Q: What chemical problem does this site pose? The target is NADH dehydrogenase subunit C from Methanomassiliicoccales, possibly one domain of it, and the binder is a 118-residue nanobody. The patch mixes acidic helix with polar and greasy spots, so no single kind of side chain can suit all of it. The sequences are these.

Target sequence: MSIHANDGAIEKIAERQSLENVRLATIITVDKGDGNLELIYVLDVNGALTSINCEFPQDQELASLSSVFAGAENMEREIIDLMGIRFEGIRGGLFLEPGSSIIAPLRKQPLGVK
Starting nanobody: QVQLQESGGGLVQAGGSLRLSCAGSGRLSDMKIVAWFRQAPGKEREFVSSINFVRDTTVYRDSVKGRFTIARDNAANAVYLQMNSLKPEDTAVYYCAAKDRYSNRKYWGQGTQVTVSS

The predicted pose of the binder on its target:
């Protein structure tokens, strides 16, 4: 039933939240330059920062962490606008107007958008 | 202080179904999260599913997605885990855990045995 590269990360985050005091600090996106991207979920667990990482091919759609943290939606929308990554059920347009000629401006290599 | 008690475990053939219940001595509606964990002999406890009462959302371990459903029943003061299409690897003691919405205090049940025969 898993259809997203980050499903395992979301499961681990939900488990951690059920056991500990967890806050989502940020989501970091890294363009590795080789056709792969990495998400780094930075969590505050009982006052200490930790991370859970997920690497995936740049053309893969990801699951949204908004099922676990409401604040994840705006972070994911920012990533859509700036990096061109897709999250299931999450729309872009937070930083870039729909129809803008600016597409994935923070990618190291041109994203083949169309 | 809240005490949790699981029920509904038992012996079932592969492909069968069971419904686990987690009942509390206090109001489960005051919880932030209720989660199910399981532990097979000689293995570490593992996460199965959770329901977040503040967000009204659910999460499932990947290996149980599509087979298990977590749901709450506020009138019965219970959380259920419906387990369908059971497999021998689902054999474990199942534990209910809850996190208080306000204090973040955690509570655990005593566990209920689920055994799935091939």
């Amino acid at each position: 039933m898993s259809i997203h590269a980050n499903d395992g990360a979301i499961e681990k985050i939900a488990e951690r939240q059920s056991l500990e005091n967890v806050r989502l600090a940020t989501i970091i996106t890294v363009d590795k330059g080789d056709g792969n991207l990495e998400l780094i979920y930075v969590l505050d667990v009982n006052g200490a920062l930790t991370s859970i990482n997920c690497e995936f091919p740049q053309d893969q759609e990801l699951a949204s962490l908004s099922s676990v943290f409401a604040g994840a939606e705006n972070m994911e929308r920012e990533i859509i606008d700036l990096m061109g990554i897709r999250f299931e059920g999450i729309r872009g347009g937070l930083f870039l107007e729909p129809g803008s000629s600016i597409i994935a401006p923070l990618r190291k290599q041109p994203l083949g958008v169309k | 202080q809240v005490q949790l008690q699981e029920s509904g475990g038992g012996l079932v053939q592969a492909g069968g179904s069971l419904r686990l219940s987690c009942a509390g001595s206090g109001r489960l509606s005051d919880m932030k999260i209720v989660a199910w964990f399981r532990q097979a002999p000689g293995k570490e406890r593992e996460f199965v599913s959770s329901i977040n009462f503040v967000r009204d959302t659910t999460v499932y371990r990947d290996s149980v997605k599509g087979r298990f459903t977590i749901a709450r029943d506020n009138a019965a003061n219970a959380v259920y885990l419906q387990m369908n299409s059971l497999k021998p690897e689902d054999t474990a003691v199942y534990y209910c855990a809850a996190k208080d919405r306000y204090s973040n205090r955690k509570y655990w049940g005593q566990g209920t045995q689920v055994t799935v025969s091939s």

A: Both chains are numbered sequentially, without an antibody scheme. No laboratory has tested any of this: the structures and all effects on binding are a model's predictions.

On the target, the helices offer acids (D7, E11, E15), polar Q17 and S18, and greasy A14, L19 and A70. Nearby loops add E20, N21, S66, S67, V68 and F69. The binder's framework already answers the acids: R61 forms a salt bridge with E11, and K65 forms one with D7. D62 is less comfortable, an acid close to D7. F37, F47, V59 and W108 supply apolar surface around A14, E15 and L19. The loops CDR1, CDR2 and CDR3 cover the rest, and the starting nanobody is the first reference.

Q: Take CDR3 first. What does K106V do?

A: K106 lies along the target's L19 and hydrogen-bonds to its backbone. With valine, the design is much more likely to bind, by the model, and becomes the reference. V106 still rests against L19 but gives up the hydrogen bond. A likely reason is that an apolar side chain suits leucine better than a charged one does.

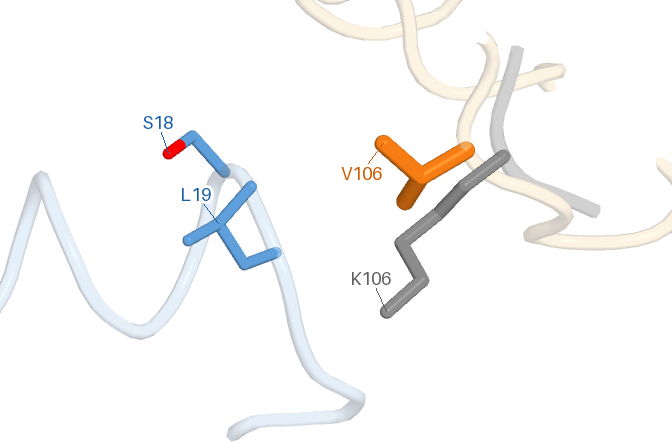
K106V in close-up, with the old side chain gray, the new one orange, and the target's S18 and L19 blue. Throughout, dashed lines are the polar contacts of just the one model drawn; a bond that most other predictions lack is treated as absent in the text.

Q: Next come three replacements together: N52G and R55F in CDR2, and V106P in CDR3. What were the old residues doing?

A: N52 only grazes the target's Q17. R55 hydrogen-bonds to the backbone of S66 and lies on A70, while V106 covers L19. The triple design ranks far worse, so the reference stands. The model settles on no pose it trusts, leaving no new contacts to read. F55 cannot replace arginine's charged hydrogen bond, but the loss can't be pinned on any one of the three.

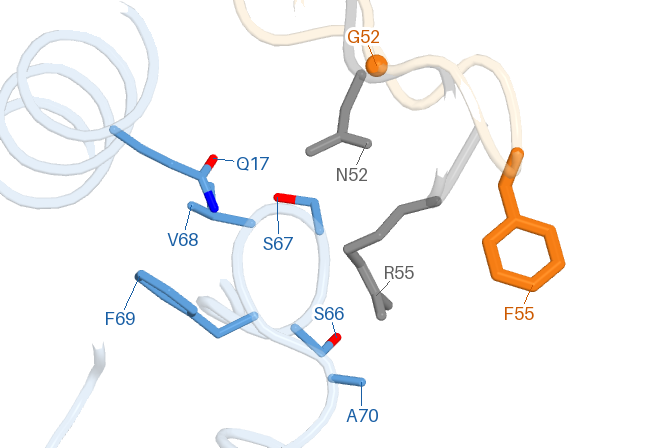
R55F and N52G laid onto the earlier design's pose, near the target's Q17, S66, S67, V68, F69 and A70.

Q: What about a single replacement in CDR2, T57I?

A: T57 hydrogen-bonds to the backbone of the target's S67 and also rests against that residue. The isoleucine design is expected to be a weaker binder, and the reference keeps its threonine. I57 still touches S67, but the hydrogen bond is gone. Since this is the only change, losing that bond is the natural suspect: an isoleucine side chain can't form one.

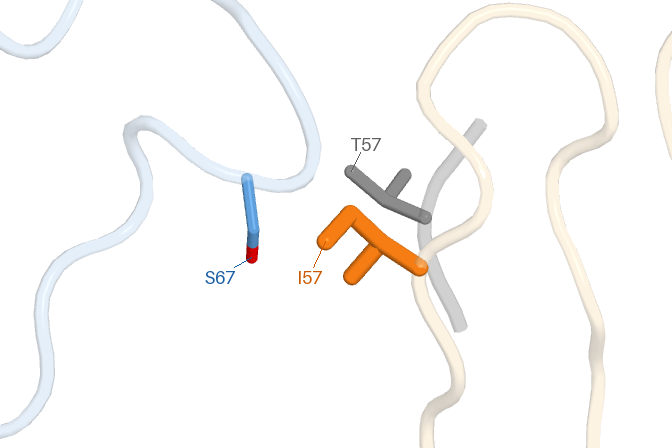
T57I in close-up, beside the target's S67.

Q: And R101E, a full reversal of charge in CDR3?

A: R101 has no lasting contact with the target. The swap leaves predicted affinity about where it was, and the reference is unchanged. E101 finds no partner either, which probably explains why even a charge reversal matters so little here.

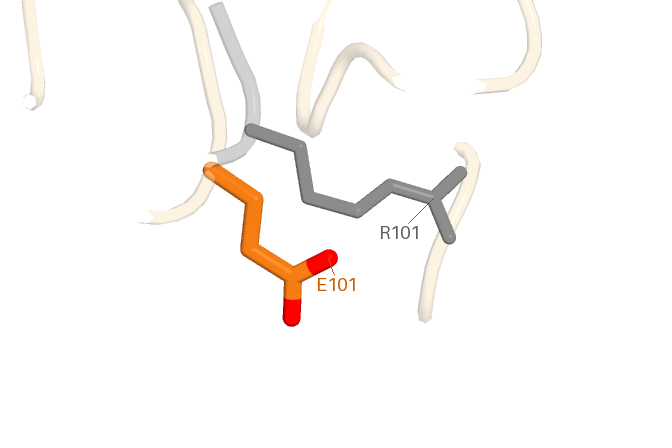
R101E in close-up, where no target residue is close enough to be drawn.

Q: Now R55K in CDR2, with K99T and N104L in CDR3. What is at stake?

A: A good deal of polar contact. R55 bonds to the backbone of S66 and lies on A70, K99 bonds to the backbone of Q17 and E20, and N104 both bonds to and rests against N21. This design is much less likely to bind, by the model, and is not carried forward. Its pose is too uncertain to show what replaces those contacts. T99 is shorter and uncharged, and L104 cannot hydrogen-bond through its side chain, so lost polar contact is plausible, though the three changes can't be separated.

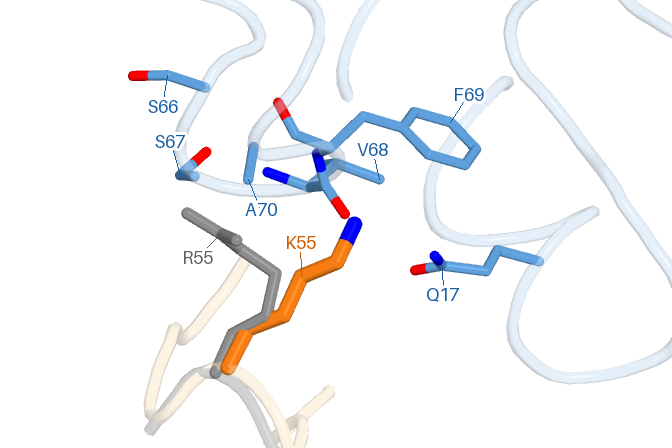
R55K laid onto the earlier design's pose, near the target's Q17, S66, S67, V68, F69 and A70.

Q: Suppose A35Y in CDR1 joins R55G and V106F. Does more aromatic surface pay?

A: A35 makes only slight contact with S18, R55 holds the S66 backbone and A70, and V106 sits on L19. The combination is expected to reduce affinity severely, so the reference holds. Again there is no trustworthy interface to inspect. Two large rings arrive where small side chains stood, and R55 loses its whole side chain; crowding or lost contact could each be to blame.

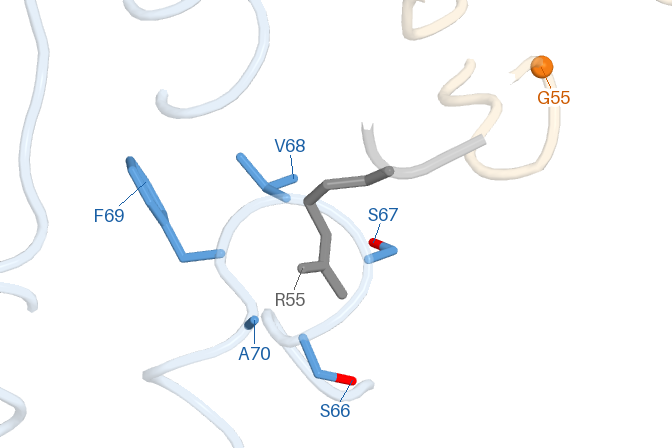
R55G laid onto the earlier design's pose, near the target's S66, S67, V68, F69 and A70.

Q: Try I33T in CDR1, R55L in CDR2 and N104I in CDR3. Two of these swap polar for greasy, and one does the reverse.

A: I33 rests on Q17 and S18. R55 has its hydrogen bond to the S66 backbone and its contact with A70, and N104 bonds to N21. The new design ranks better and becomes the reference, carrying all three replacements.

T33 now touches Q17 alone, L55 lies against V68 and F69, and I104 just brushes N21 and N46. Elsewhere, F47 reaches A14 and N52 bonds to Q17, while K99 gains contact with L19 but drops its bonds to the backbone of Q17 and E20. Leucine against V68 and F69 is a sensible apolar match, but the gain belongs to the trio.

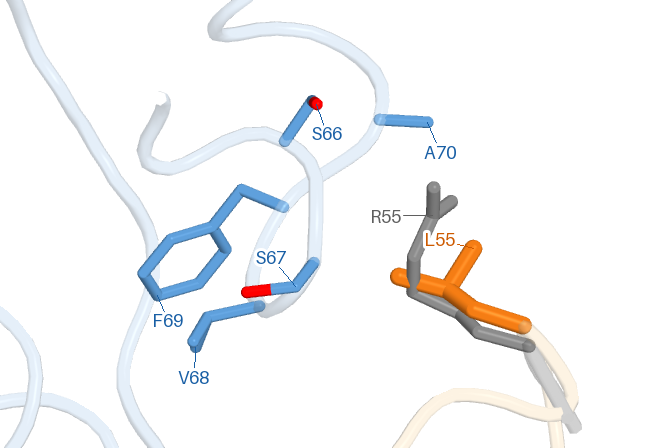
R55L in close-up, near the target's S66, S67, V68, F69 and A70.

Q: From that reference, what follows from T33Q, L55Y and I104Y?

A: T33 touches Q17, L55 covers V68 and F69, and I104 makes slight contact with N21 and N46. The design is expected to be a far weaker binder, and the reference stays put. No dependable pose emerges. All three side chains grow, so poor fit is a fair guess, but no more than that.

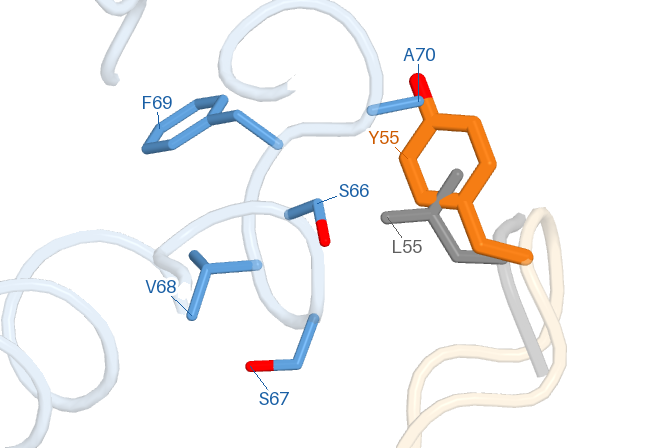
L55Y in close-up, near the target's S66, S67, V68, F69 and A70.

Q: Would other large groups do better, say S50N and L55F in CDR2 with I104W in CDR3?

A: S50 lightly touches A14 and S18, L55 lies on V68 and F69, and I104 brushes N21. By the model, this design is much less likely to bind, so it is set aside.

This time there are contacts to read. N50 bonds to S18, W104 rests on N21, and K99 recovers its bonds to the backbone of Q17 and E20. Against that, F55 moves from V68 and F69 to A70, and K99 leaves S18 and L19 and loses a bond to N21. The contacts don't account for so large a drop.

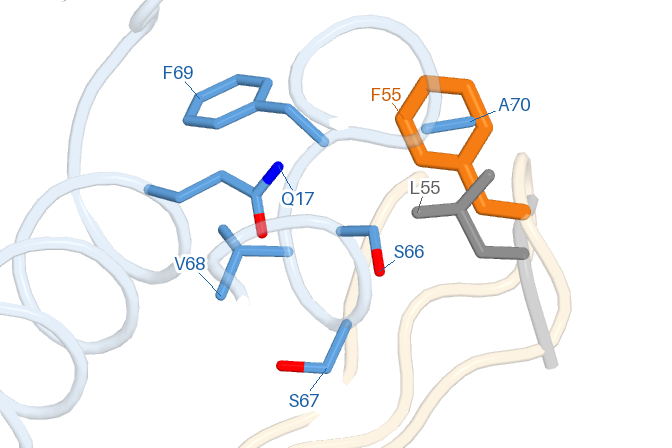
L55F in close-up, near the target's Q17, S66, S67, V68, F69 and A70.

Q: T57I returns, now with I104P and V106T. Does the changed background rescue it?

A: T57 still bonds to the backbone of S67, I104 has its faint contact with N21 and N46, and V106 covers L19. The design ranks far worse, and the reference is kept. The model gives no reliable interface. T57I alone was already unfavorable in an earlier background, so it may contribute, but proline and the more polar T106 are equally open to suspicion.

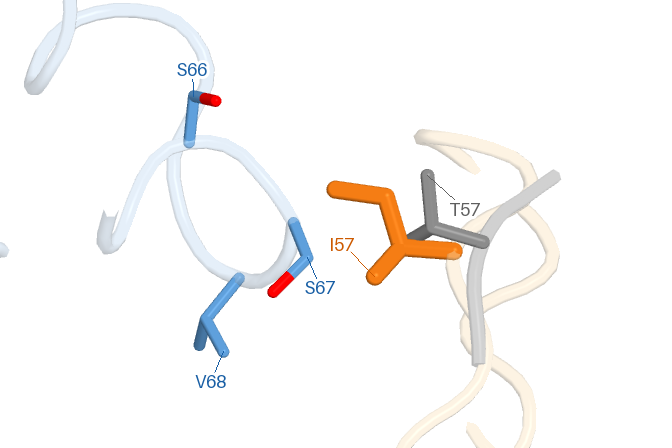
T57I laid onto the earlier design's pose, near the target's S66, S67 and V68.

Q: What about N52T in CDR2 with Y102G and V106M in CDR3?

A: N52 bonds to Q17, Y102 lightly touches N21, and V106 rests on L19. Together the replacements are expected to cut affinity sharply, and none is adopted. The new contacts can't be read with any confidence. M106 is still apolar, so greasiness at 106 may not be enough, but the loss of the tyrosine side chain could matter just as much.

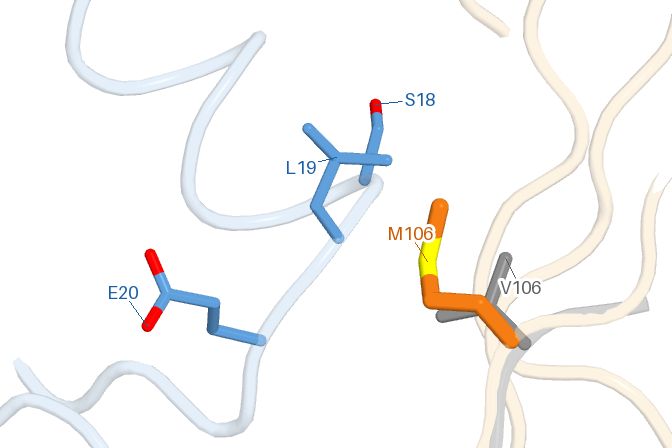
V106M laid onto the earlier design's pose, near the target's S18, L19 and E20.

Q: And smaller polar changes, T33S and T57N, alongside V106F?

A: T33 touches Q17, T57 has its bond to the S67 backbone, and V106 meets L19. This design is far less likely to bind, by the model, leaving the reference as it was. Once more the predicted pose is unreliable. N57 could still hydrogen-bond in principle, and F106 is apolar but much larger than valine; nothing here separates their effects.

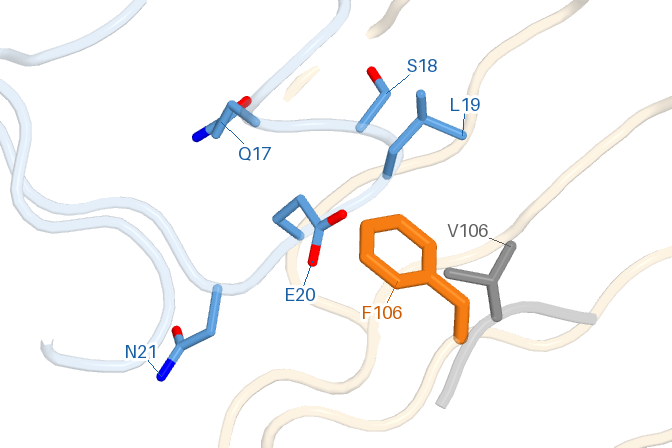
V106F in close-up, near the target's Q17, S18, L19, E20 and N21.

Q: How about S50D and T58I in CDR2, with D100N in CDR3?

A: The old residues have only light contacts: S50 with A14 and S18, T58 with S67, D100 with N21. Even so, the design ranks far worse and is dropped. With no firm pose, the cause stays open. One possibility is D50, which adds negative charge to a binder facing an acidic surface.

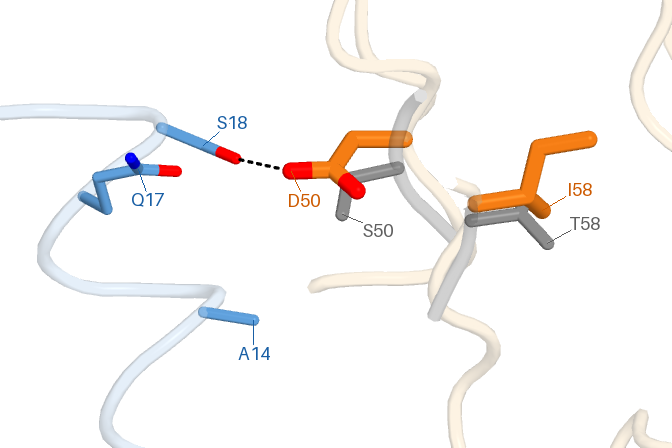
S50D and T58I in close-up, near the target's A14, Q17 and S18.

Q: Then L55V and T57S, both modest, with K99I?

A: L55 covers V68 and F69, and T57 bonds to the backbone of S67. K99 touches S18, L19, E20 and N21, with a hydrogen bond to N21. The trio is expected to make a much weaker binder, so the reference remains. No trusted contacts replace the old ones. I99 removes a positive charge near E20, a plausible cost, though the other two changes are not cleared.

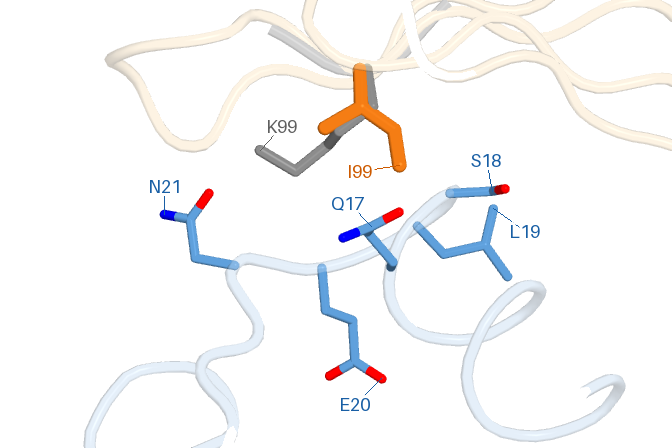
K99I laid onto the earlier design's pose, near the target's Q17, S18, L19, E20 and N21.

Q: Consider K32Q and T33I in CDR1, with I104G in CDR3.

A: K32 and T33 both rest on Q17, while I104 only brushes N21 and N46. Predicted affinity is about level with the reference, which is retained. Q32 keeps a trace of contact with Q17, I33 covers Q17 and S18, and G104 touches nothing lasting. K99 regains its bonds to the backbone of Q17 and E20, but its contact with L19 goes, as do the N52 bond to Q17 and F47's contact with A14. Gains and losses may simply offset each other.

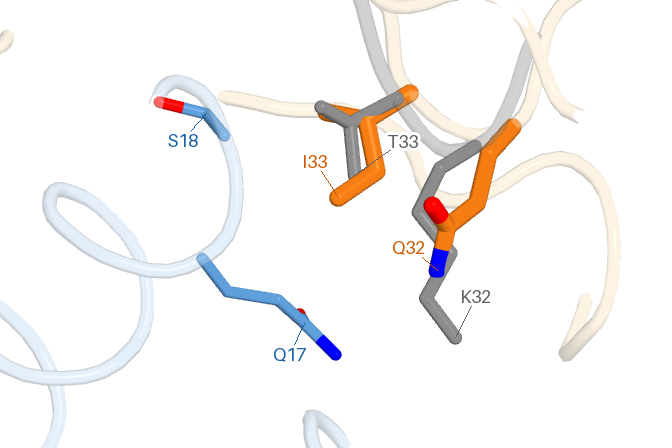
T33I and K32Q in close-up, near the target's Q17 and S18.

Q: Keep K32Q, but pair it with I104H and R105E.

A: K32 rests on Q17, I104 has its slight contact with N21 and N46, and R105 touches nothing steadily. This design is more likely to bind, by the model, and becomes the reference with all three replacements.

Q32 now hydrogen-bonds to Q17, and H104 both bonds to and rests against N21. T33 also bonds to Q17 and reaches S18, and K99 bonds to the backbone of Q17. The N52 bond to Q17 and the K99 bond to N21 are lost. Polar side chains facing polar Q17 and N21 offer a reasonable explanation. E105 still has no contact, and its share is unknown.

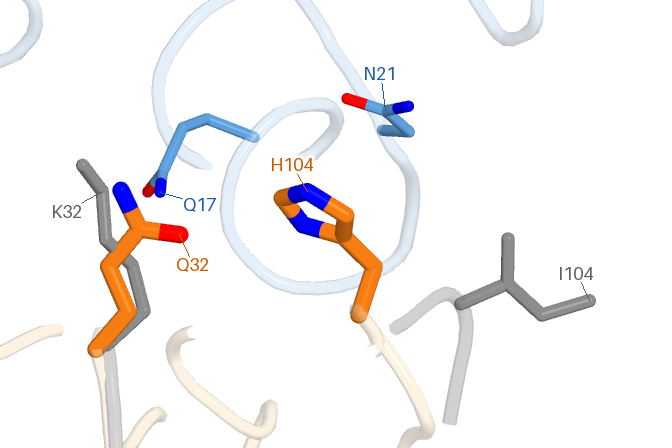
I104H and K32Q, with the old binder laid onto the new pose, near the target's Q17 and N21.

Q: From here, what do T33I in CDR1 and S50G and N52W in CDR2 do?

A: T33 bonds to Q17 and touches S18, S50 grazes A14, and N52 makes slight contact with Q17 and V68. The design ranks far worse, and the reference survives. Yet W52 gains contact: it rests on A14, Q17 and V68 and bonds to Q17. I33 covers Q17 and S18, while G50 touches nothing. Q32 loses its bond to Q17, F47 leaves E11, and L55 leaves F69. Those losses may reflect a bulky tryptophan disturbing its neighbors, but they hardly explain the size of the drop.

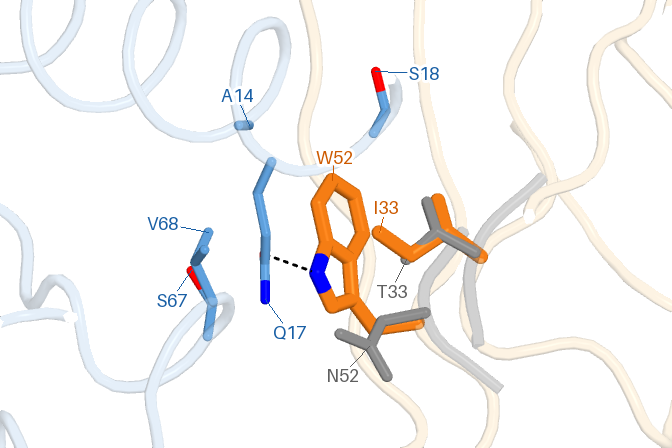
N52W and T33I in close-up, near the target's A14, Q17, S18, S67 and V68.

Q: And S29A and T33V in CDR1, with F53M in CDR2?

A: S29 and F53 make no lasting contact, while T33 bonds to Q17 and touches S18. Expected binding is essentially unchanged, so the reference is not replaced. A29 and M53 remain without contacts. V33 rests on Q17 and S18 but loses the hydrogen bond, and the Q32 bond to Q17 and F47's contact with A14 disappear too. Extra apolar contact at 33 may compensate, though the contacts alone don't settle it.

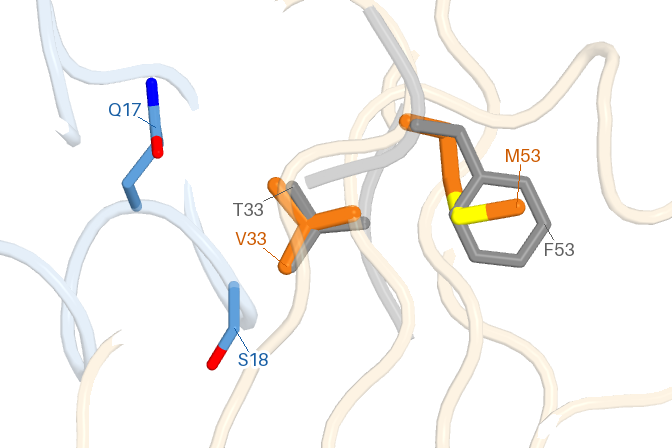
T33V and F53M in close-up, near the target's Q17 and S18.

Q: Which design ends up on top, and what does this target want from a binder?

A: The best is the design with K32Q, I104H and R105E added to the earlier gains. It differs from the start by K32Q, I33T, R55L, N104H, R105E and K106V, and ranks far better than the start.

Best design: QVQLQESGGGLVQAGGSLRLSCAGSGRLSDMQTVAWFRQAPGKEREFVSSINFVLDTTVYRDSVKGRFTIARDNAANAVYLQMNSLKPEDTAVYYCAAKDRYSHEVYWGQGTQVTVSS

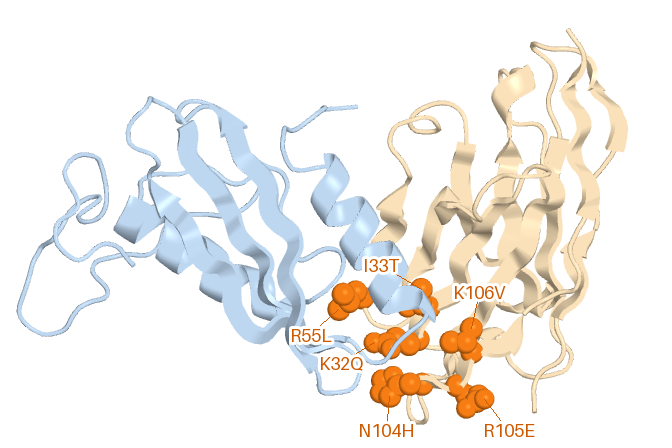
The whole final complex, target pale blue and binder pale orange, with the side chains that differ from the start as orange spheres.

The predictions favor matching each part of the patch in kind. Against L19, they favor a compact apolar residue at 106. Valine is the one clear single gain; proline, phenylalanine, threonine and methionine appear only in failing combinations, so none is condemned alone. Leucine at 55 suits V68 and F69, though it arrived with other changes. Lysine, glycine, valine and the aromatics all sat in poorly ranked groups there.

At 57, keep threonine and its hydrogen bond to the S67 backbone: isoleucine alone is predicted to be worse. Around Q17 and N21, polar Q32 and H104 look favorable as part of a set. Position 33 is more forgiving, since threonine, isoleucine and valine all occur in designs of similar rank. Position 101 tolerates a charge reversal, apparently because it touches nothing.

Facing the acids, keep R61 and K65 for their salt bridges with E11 and D7, and K99 for its bonds to the backbone of Q17 and E20. F37, F47, V59 and W108 supply the apolar support and were never varied. D62, close to D7 and E11, remains an untested weak point.

Be wary of adding bulk at 52, 55 or 104, or negative charge at 50. Those warnings come from grouped changes, so they are cautions, not rules.